Our target is the LexA repressor from Pseudomonadota: MADDLTSRQREILDFIRNSLEVFSVPPTRAEIASAFGFASPNAAEDHLKALAKKGAITLEHGSARGIRLVEQLGLPLIGTVAAGSPLLAVENRLGQLRIDPGLFTPQADFLLRVRGLSMIEAGILDGDLLAVHRTSEAANGQIVIARIGDEVTVKRFKRRGTMVELIAENRDFAPILVNTRKESLTIEGIAVGLIRDGRTL

Our starting binder is a nanobody: QVQLQESGGGLVQAGGSLRLSCAASGNNLSGYGVGWYRQAPGKEREFVAGILDTPKLNADSVKGRFTISRDNAKNTVYLQMNSLKPEDTAVYYCAAYNKSEKRQYWGQGTQVTVSS

Folding the sequences together gives this model.
Amino acid sequence: MADDLTSRQREILDFIRNSLEVFSVPPTRAEIASAFGFASPNAAEDHLKALAKKGAITLEHGSARGIRLVEQLGLPLIGTVAAGSPLLAVENRLGQLRIDPGLFTPQADFLLRVRGLSMIEAGILDGDLLAVHRTSEAANGQIVIARIGDEVTVKRFKRRGTMVELIAENRDFAPILVNTRKESLTIEGIAVGLIRDGRTL
Amino acid sequence: QVQLQESGGGLVQAGGSLRLSCAASGNNLSGYGVGWYRQAPGKEREFVAGILDTPKLNADSVKGRFTISRDNAKNTVYLQMNSLKPEDTAVYYCAAYNKSEKRQYWGQGTQVTVSS
């Protein structure tokens, strides 16, 4: 099947691709208009709608930088989280995997590379990719991505009043006990799935 | 292979201007995409402005207050920051992306503080 994009549509798509690759953000309508000499951001929007109709991109309503490439549709992969850094910060990203976020319920927002052995009895192994739904709320028994101070950990969640247990699924690891009156605890998300590369089997 | 050093940060009153510099050594920045990012305390690092290496594709800040530019003779990229506000207070980082290596290089950052 031959490409069905016009030459101009391909140039705009390449600009979007370059912006995403180089800066990790897509251009705005205004930036596209400036780069291609269009009269207005509305003219850029018309080209973007044509690209979306042809299936090259998706457009998120109400977002100035809501352009996504269909060829790169998927989830950001998070590796080592720098101390005090937000999980999805650019410095923590290892790349992006083409995985449908809707494969999981609730929808996955990112993948986290598992490091260590603390969750092995739940079947979560070192090197696995954990699919995570972003939320600040967790129910007892869920596996959470929790932040304590500057550090992030993956554990099973159990709350009783102001006390939270972050429980390893490995008998060689002690639970982490957090008194939420004395210590800062932030839930970054809940685990909704697991992906294991066959080369690690 | 490229080392980046930011400079030009400091304390400035609201409404003032600063020009940040990102000087490269170890390799020529021609062929790199170069961006400026900033991180305020307790916030995510965010994109500020970028310049691509092709002559027909250049991206600038959407706010109209900041302008990115490149001087190939000096192997340096600049961020001109005008009409500064206290909300612009952050550590500013320069990053250079090499498409053939698929690798990004970061500077150490420079502090910008805007007083009211």
């Amino acid at each position: 099947m031959a490409d069905d994009l016009t030459s101009r549509q391909r140039e705009i798509l390449d600009f979007i691709r370059n912006s995403l690759e180089v800066f990790s953000v897509p251009p705005t309508r205004a930036e596209i208009a400036s780069a291609f000499g269009f009269a207005s951001p509305n003219a850029a929007e018309d080209h973007l709608k044509a690209l979306a109709k042809k299936g090259a991109i998706t457009l998120e309503h109400g977002s100035a930088r809501g352009i996504r490439l269909v060829e790169q549709l998927g989830l950001p992969l998070i590796g080592t989280v720098a101390a005090g850094s937000p999980l999805l910060a650019v410095e923590n990203r290892l790349g992006q995997l083409r995985i449908d976020p809707g494969l999981f319920t609730p929808q996955a927002d990112f993948l986290l590379r598992v490091r260590g052995l603390s969750m092995i009895e739940a079947g979560i192994l070192d090197g696995d990719l954990l699919a995570v739904h972003r939320t600040s709320e967790a129910a007892n028994g869920q596996i959470v991505i929790a932040r304590i101070g500057d550090e992030v950990t993956v554990k099973r969640f159990k709350r009783r009043g102001t006390m939270v247990e972050l429980i390893a699924e490995n008998r060689d690891f002690a639970p982490i006990l957090v008194n939420t009156r004395k210590e800062s605890l932030t839930i970054e998300g809940i685990a909704v799935g697991l992906i294991r590369d066959g080369r690690t089997l | 292979q490229v080392q980046l050093q930011e400079s030009g940060g400091g304390l400035v009153q609201a409404g003032g201007s600063l020009r940040l510099s990102c000087a490269a050594s170890g390799n020529n920045l021609s062929g790199y995409g170069v961006g400026w990012y900033r991180q305020a305390p307790g916030k995510e690092r965010e994109f500020v402005a970028g310049i691509l290496d092709t002559p027909k594709l250049n991206a600038d800040s959407v706010k109209g207050r900041f302008t990115i530019s490149r001087d190939n003779a000096k192997n340096t990229v600049y961020l001109q920051m005008n009409s500064l506000k206290p909300e612009d207070t952050a550590v500013y980082y320069c990053a250079a992306y090499n498409k053939s290596e698929k690798r990004q290089y970061w500077g150490q950052g420079t502090q910008v503080t805007v007083s009211s």

The site on LexA is mostly helical, taking in F15, N18, S19, E21, V22, F23, A30, E31 and A35, with S24, V25, P27 and R65 in loops. At the start, the nanobody meets it with framework residue F47, with L52 and L57 in CDR2, and with Y97, K99 and K102 in CDR3. Numbering runs sequentially along each chain rather than following an antibody scheme. All the structures and effects we discuss come from computational prediction of the interface, not from measurement.

## Design 1: G35P

We begin with G35P in CDR1, and predicted binding is reduced. The glycine just grazes the target's F23, while the proline version cannot be placed reliably on LexA. Proline adds bulk and restricts the backbone, and either could matter.

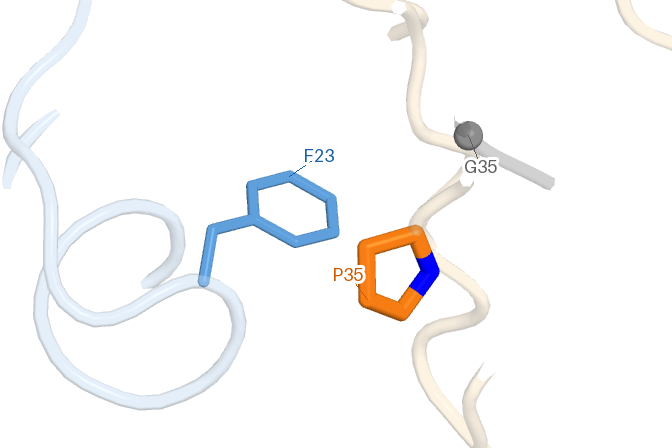
G35P beside the target's F23, with the old side chain gray, the new one orange and target residues blue. Only one of the repeated predictions is pictured each time, with dashes for its possible hydrogen bonds; the description keeps to bonds found in a majority of the models.

## Design 2: G33L

G33L, also in CDR1, is computed to be unfavorable. The glycine brushes the target's V22, but with leucine no dependable complex emerges. There may be too little room for a branched side chain.

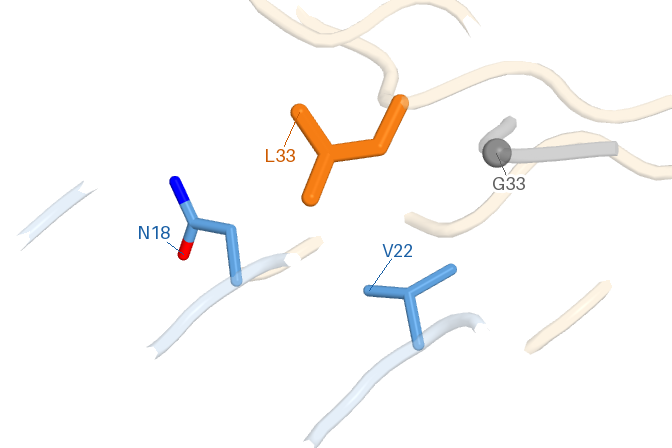
G33L with target residues N18 and V22.

## Design 3: G35Q

With G35Q, we expect a much weaker binder. The light touch on the target's F23 again gives way to an uncertain placement. Glutamine lacks proline's rigidity, so crowding is a plausible common cause. We stay with the starting design.

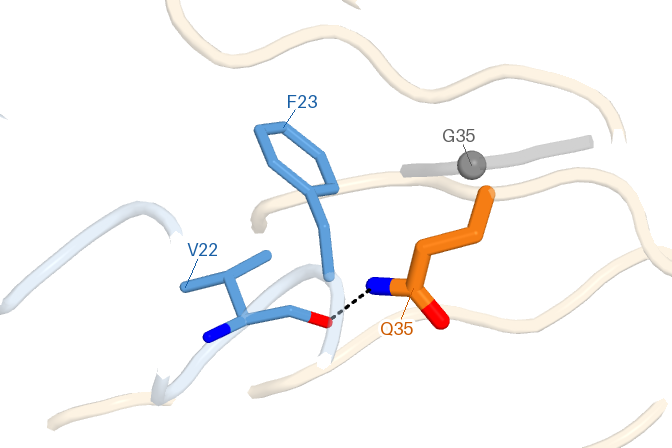
G35Q with target residues V22 and F23.

## Design 4: N58Y

N58Y in CDR2 improves predicted binding. The asparagine has no consistent partner, whereas the tyrosine hydrogen-bonds to the target's E31 and R65. These bonds come from its backbone, so the ring may help indirectly, by changing how this stretch sits. This becomes the best design so far.

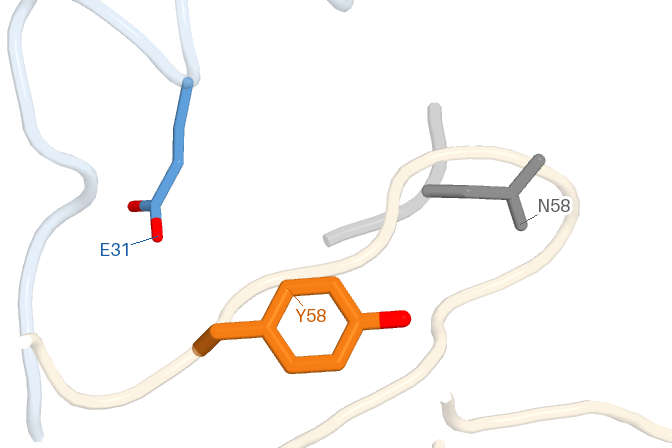
N58Y near the target's E31, with the old binder laid onto the new pose.

## Design 5: P55V+L57F+Q104R

The combination P55V+L57F+Q104R is computed to be favorable. In CDR2, V55 rests against the target's F15 and A35, as proline did. F57 keeps leucine's contacts with the target's F15, F23, P27 and E31 and adds S19, its broad ring suiting this largely nonpolar patch.

In CDR3, Q104 only skimmed the target's V22, but the longer R104 hydrogen-bonds to the backbone of E21 and V22. The binder's Y37 also gains a bond to the backbone of target F23, while its L52 leaves F15. We cannot divide the credit from this comparison, and all three replacements carry forward.

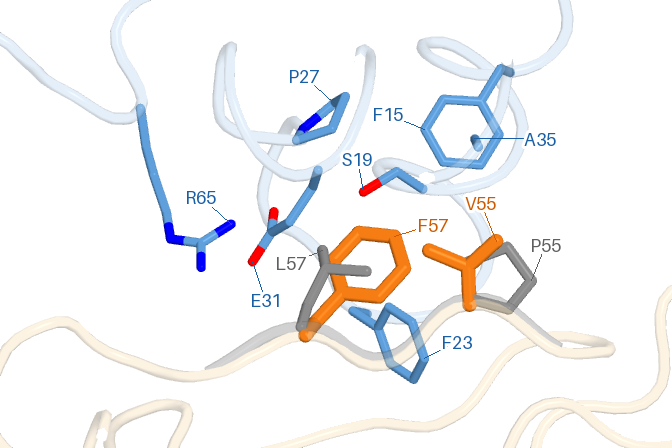
L57F and P55V with target residues F15, S19, F23, P27, E31, A35 and R65, the old binder laid onto the new pose.

## Design 6: Y97W

Y97W in CDR3 leaves predicted binding essentially unchanged. Tryptophan still lies against the target's E21 and V22, but tyrosine's hydrogen bond to E21 disappears, as does the bond from binder K99 to target N18. Aromatic coverage may matter more here than those bonds. We keep tyrosine.

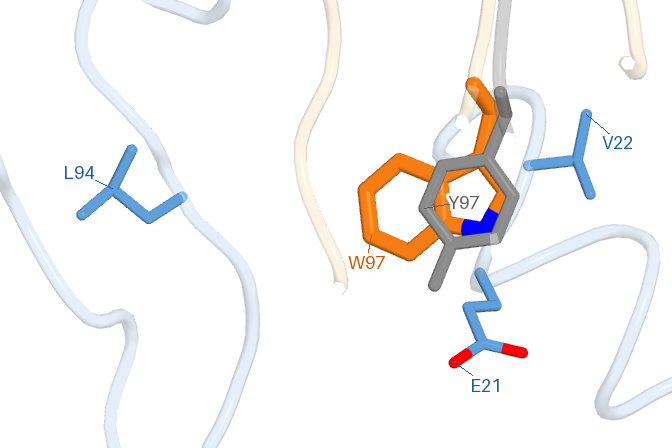
Y97W with target residues E21, V22 and L94.

## Design 7: K102R

For K102R in CDR3, predicted binding stays about level. Lysine forms a salt bridge with the target's E21, which arginine hardly reaches despite having the same charge. The bridge seems to contribute little, and lysine stays.

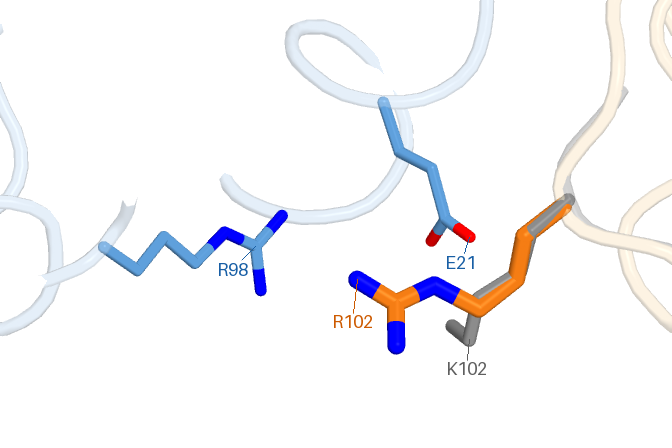
K102R with target residues E21 and R98.

## Design 8: V55K

V55K is expected to give a weaker binder than the best design so far. Valine nestles against the target's F15 and A35, while lysine only brushes F15. The binder's F57 also loses S19 and P27, although its F47 gains R65. A long, charged side chain probably fits this nonpolar spot poorly and unsettles its neighbor.

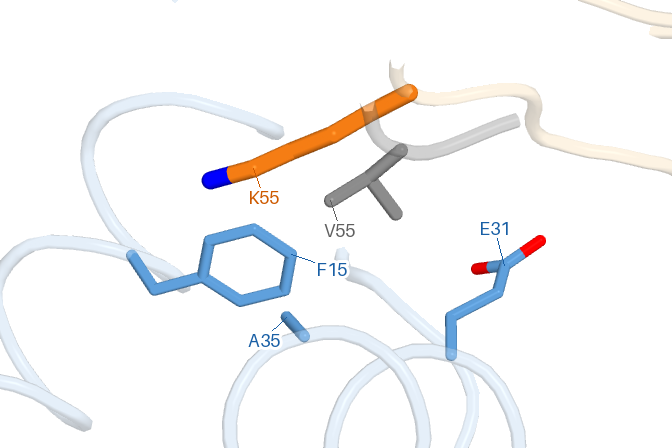
V55K with target residues F15, E31 and A35.

## Design 9: I51V+L52G+Y97T

Predicted binding falls sharply with I51V+L52G+Y97T, and no reliable arrangement is found. Beforehand, I51 grazes the target's F23, L52 covers N18, V22 and F23, and Y97 engages E21 and V22. Shrinking all three likely strips away much of the cover around V22, though we cannot blame any single replacement.

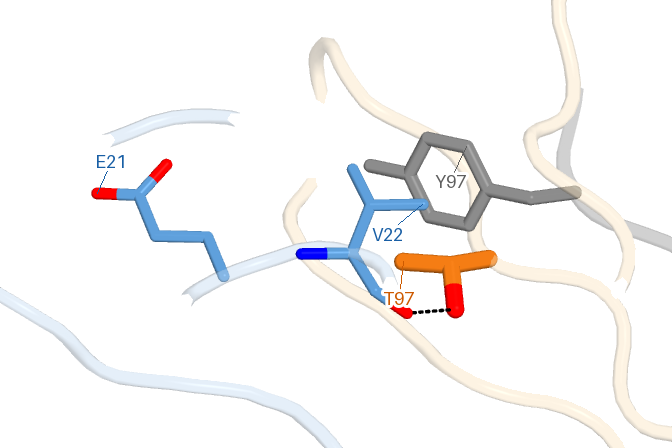
Y97T with target residues E21 and V22.

## Design 10: I51S+F57W+Y97W

I51S+F57W+Y97W is computed to be strongly unfavorable. The complex becomes too uncertain to read contacts from. Y97W was neutral alone, which casts suspicion on the polar serine at 51, the larger ring at 57 over the target's F15 and F23, or the combination.

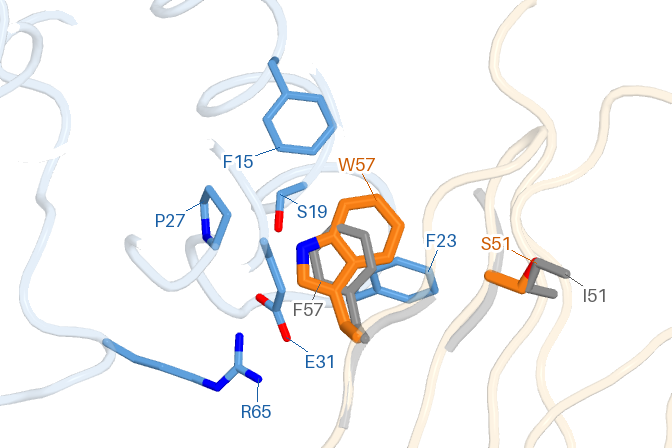
F57W and I51S with target residues F15, S19, F23, P27, E31 and R65, the variant laid onto the earlier design's pose.

## Design 11: F57V

F57V on its own greatly reduces predicted binding. Valine retains the target's F23 and E31 but gives up F15, S19 and P27. The binder's V55 also loses A35, and Y58 its bond to E31, while K99 picks up V22. The phenylalanine ring appears both to span the patch and to hold its CDR2 neighbors in place.

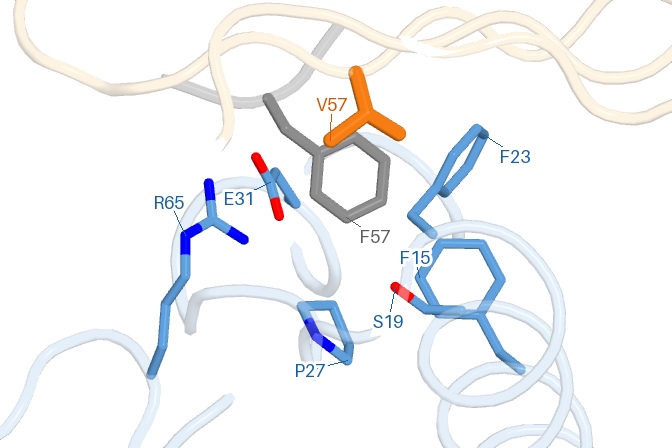
F57V with target residues F15, S19, F23, P27, E31 and R65.

## Design 12: G35S+G50A+Y58W

From G35S+G50A+Y58W we expect a far weaker binder. Both glycines lightly touch the target's F23, and Y58 bonds to E31 and R65, but the variant has no trustworthy placement. Even small side chains may crowd F23, although the tryptophan could also be responsible.

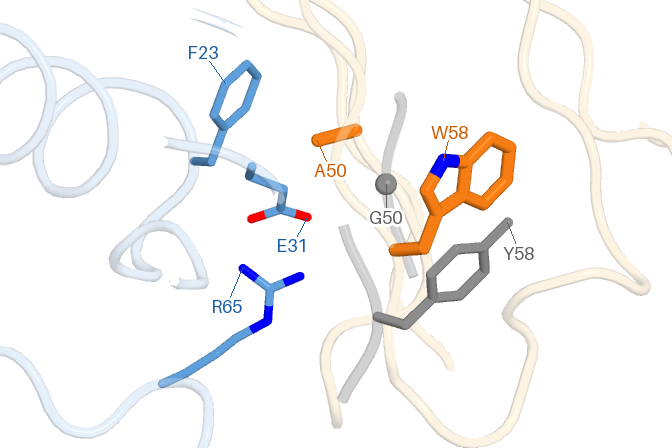
Y58W and G50A with target residues F23, E31 and R65.

## Design 13: G35E

G35E brings a large drop in predicted binding. Once more, the model cannot settle on a complex. Proline, glutamine and glutamate differ chemically, yet each is unfavorable alone, suggesting that the binder needs glycine's small size beside the target's F23.

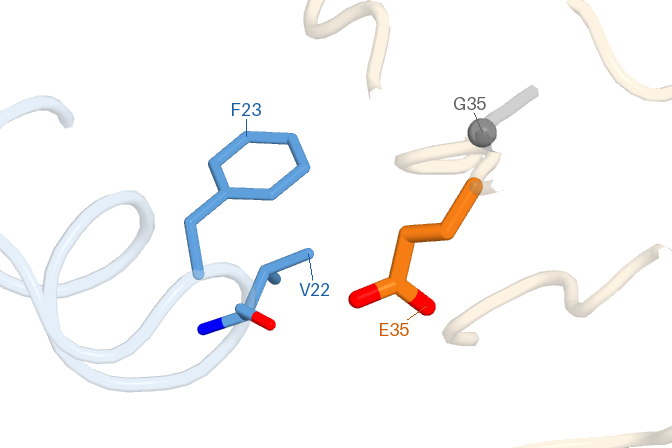
G35E with target residues V22 and F23.

## Design 14: V34W+Y58E+R104V

Together, V34W+Y58E+R104V are computed to be highly unfavorable. Position 34 in CDR1 still just skims the target's F23, and E58 preserves the backbone bonds to E31 and R65. V104 loses arginine's bonds to the backbone of E21 and V22, meeting the target's L94 instead. That loss may contribute, as may placing an acid near E31 or fitting tryptophan into the nanobody's fold.

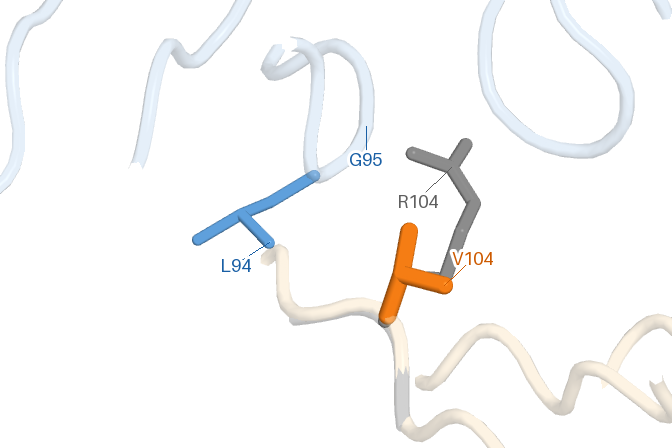
R104V with target residues L94 and G95, the old binder laid onto the new pose.

## Design 15: K102Q

K102Q makes no real difference to predicted binding. The salt bridge to the target's E21 dwindles to a faint contact. Since the charge is now gone too, this position appears tolerant. We retain lysine.

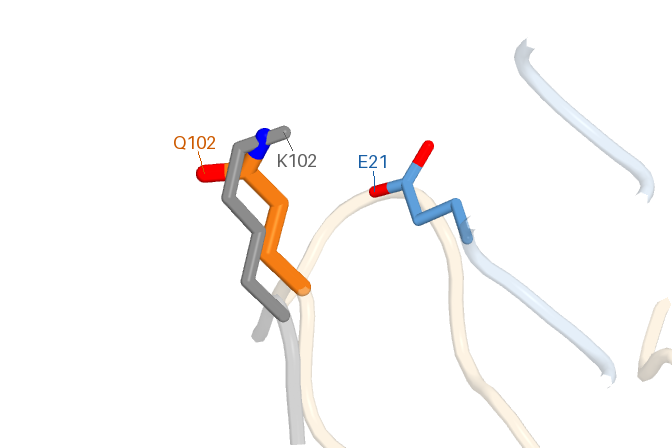
K102Q with the target's E21.

## Design 16: K99L

With K99L in CDR3, we expect a stronger binder. Lysine hydrogen-bonds to the target's N18 and leans on E21. Leucine gives up the bond but sits against N18, E21 and V22, and the binder's K102 settles more closely against E21. Nonpolar coverage of this helix seems worth more than the lost bond, and K99L joins the best design so far.

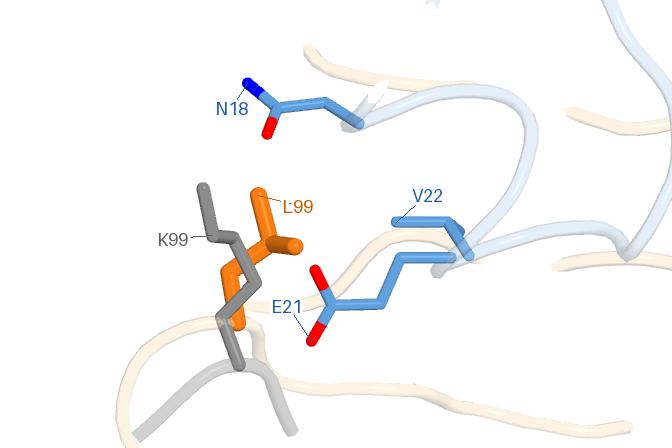
K99L with target residues N18, E21 and V22.

## Design 17: R104T

R104T reduces predicted binding. Arginine reaches the backbone of the target's E21 and V22, whereas the short threonine finds no lasting partner. The binder's Y97 also loses its bond to E21, and K102 its close fit there. This single replacement suggests that arginine's reach helps organize CDR3, so we keep it.

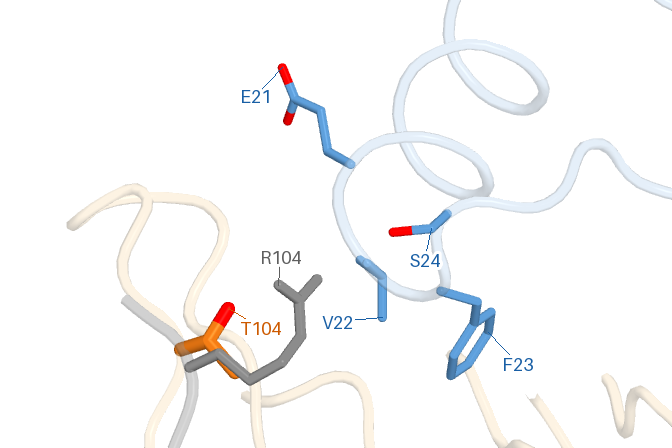
R104T with target residues E21, V22, F23 and S24.

## What this target wants

The best design overall is design 16, carrying P55V+L57F+N58Y+K99L+Q104R: QVQLQESGGGLVQAGGSLRLSCAASGNNLSGYGVGWYRQAPGKEREFVAGILDTVKFYADSVKGRFTISRDNAKNTVYLQMNSLKPEDTAVYYCAAYNLSEKRRYWGQGTQVTVSS

Its predicted binding is greatly improved over the start, with moderate confidence in the modelled interface.

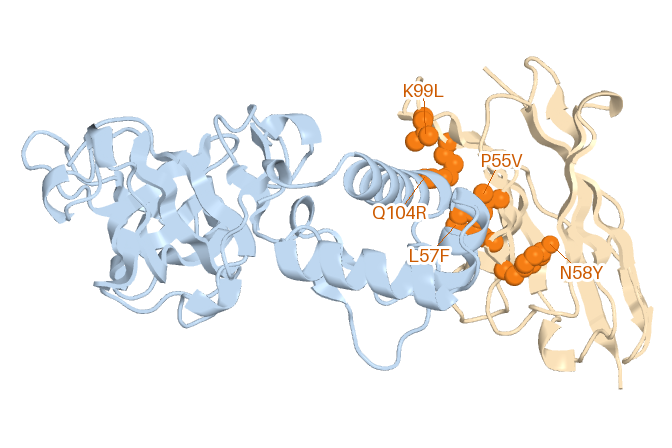
The whole final complex, with the target pale blue, the binder pale orange and side chains that differ from the start as orange spheres.

The predictions favor nonpolar coverage of the target's F15, V22 and F23. On the binder, that means phenylalanine at 57, a compact nonpolar residue such as valine at 55, leucine at 99 and an aromatic ring at 97. F47 and L52 complete the modelled surface, though neither is tested alone.

Around it, the predictions favor hydrogen bonds involving backbone atoms: R104 to the target's E21 and V22, Y37 to F23, and Y58, through its own backbone, to E31 and R65. The salt bridge from binder position 102 appears dispensable.

They argue against replacing the binder's glycines at 33 and 35, putting lysine at 55, or shortening the side chains at 57 and 104.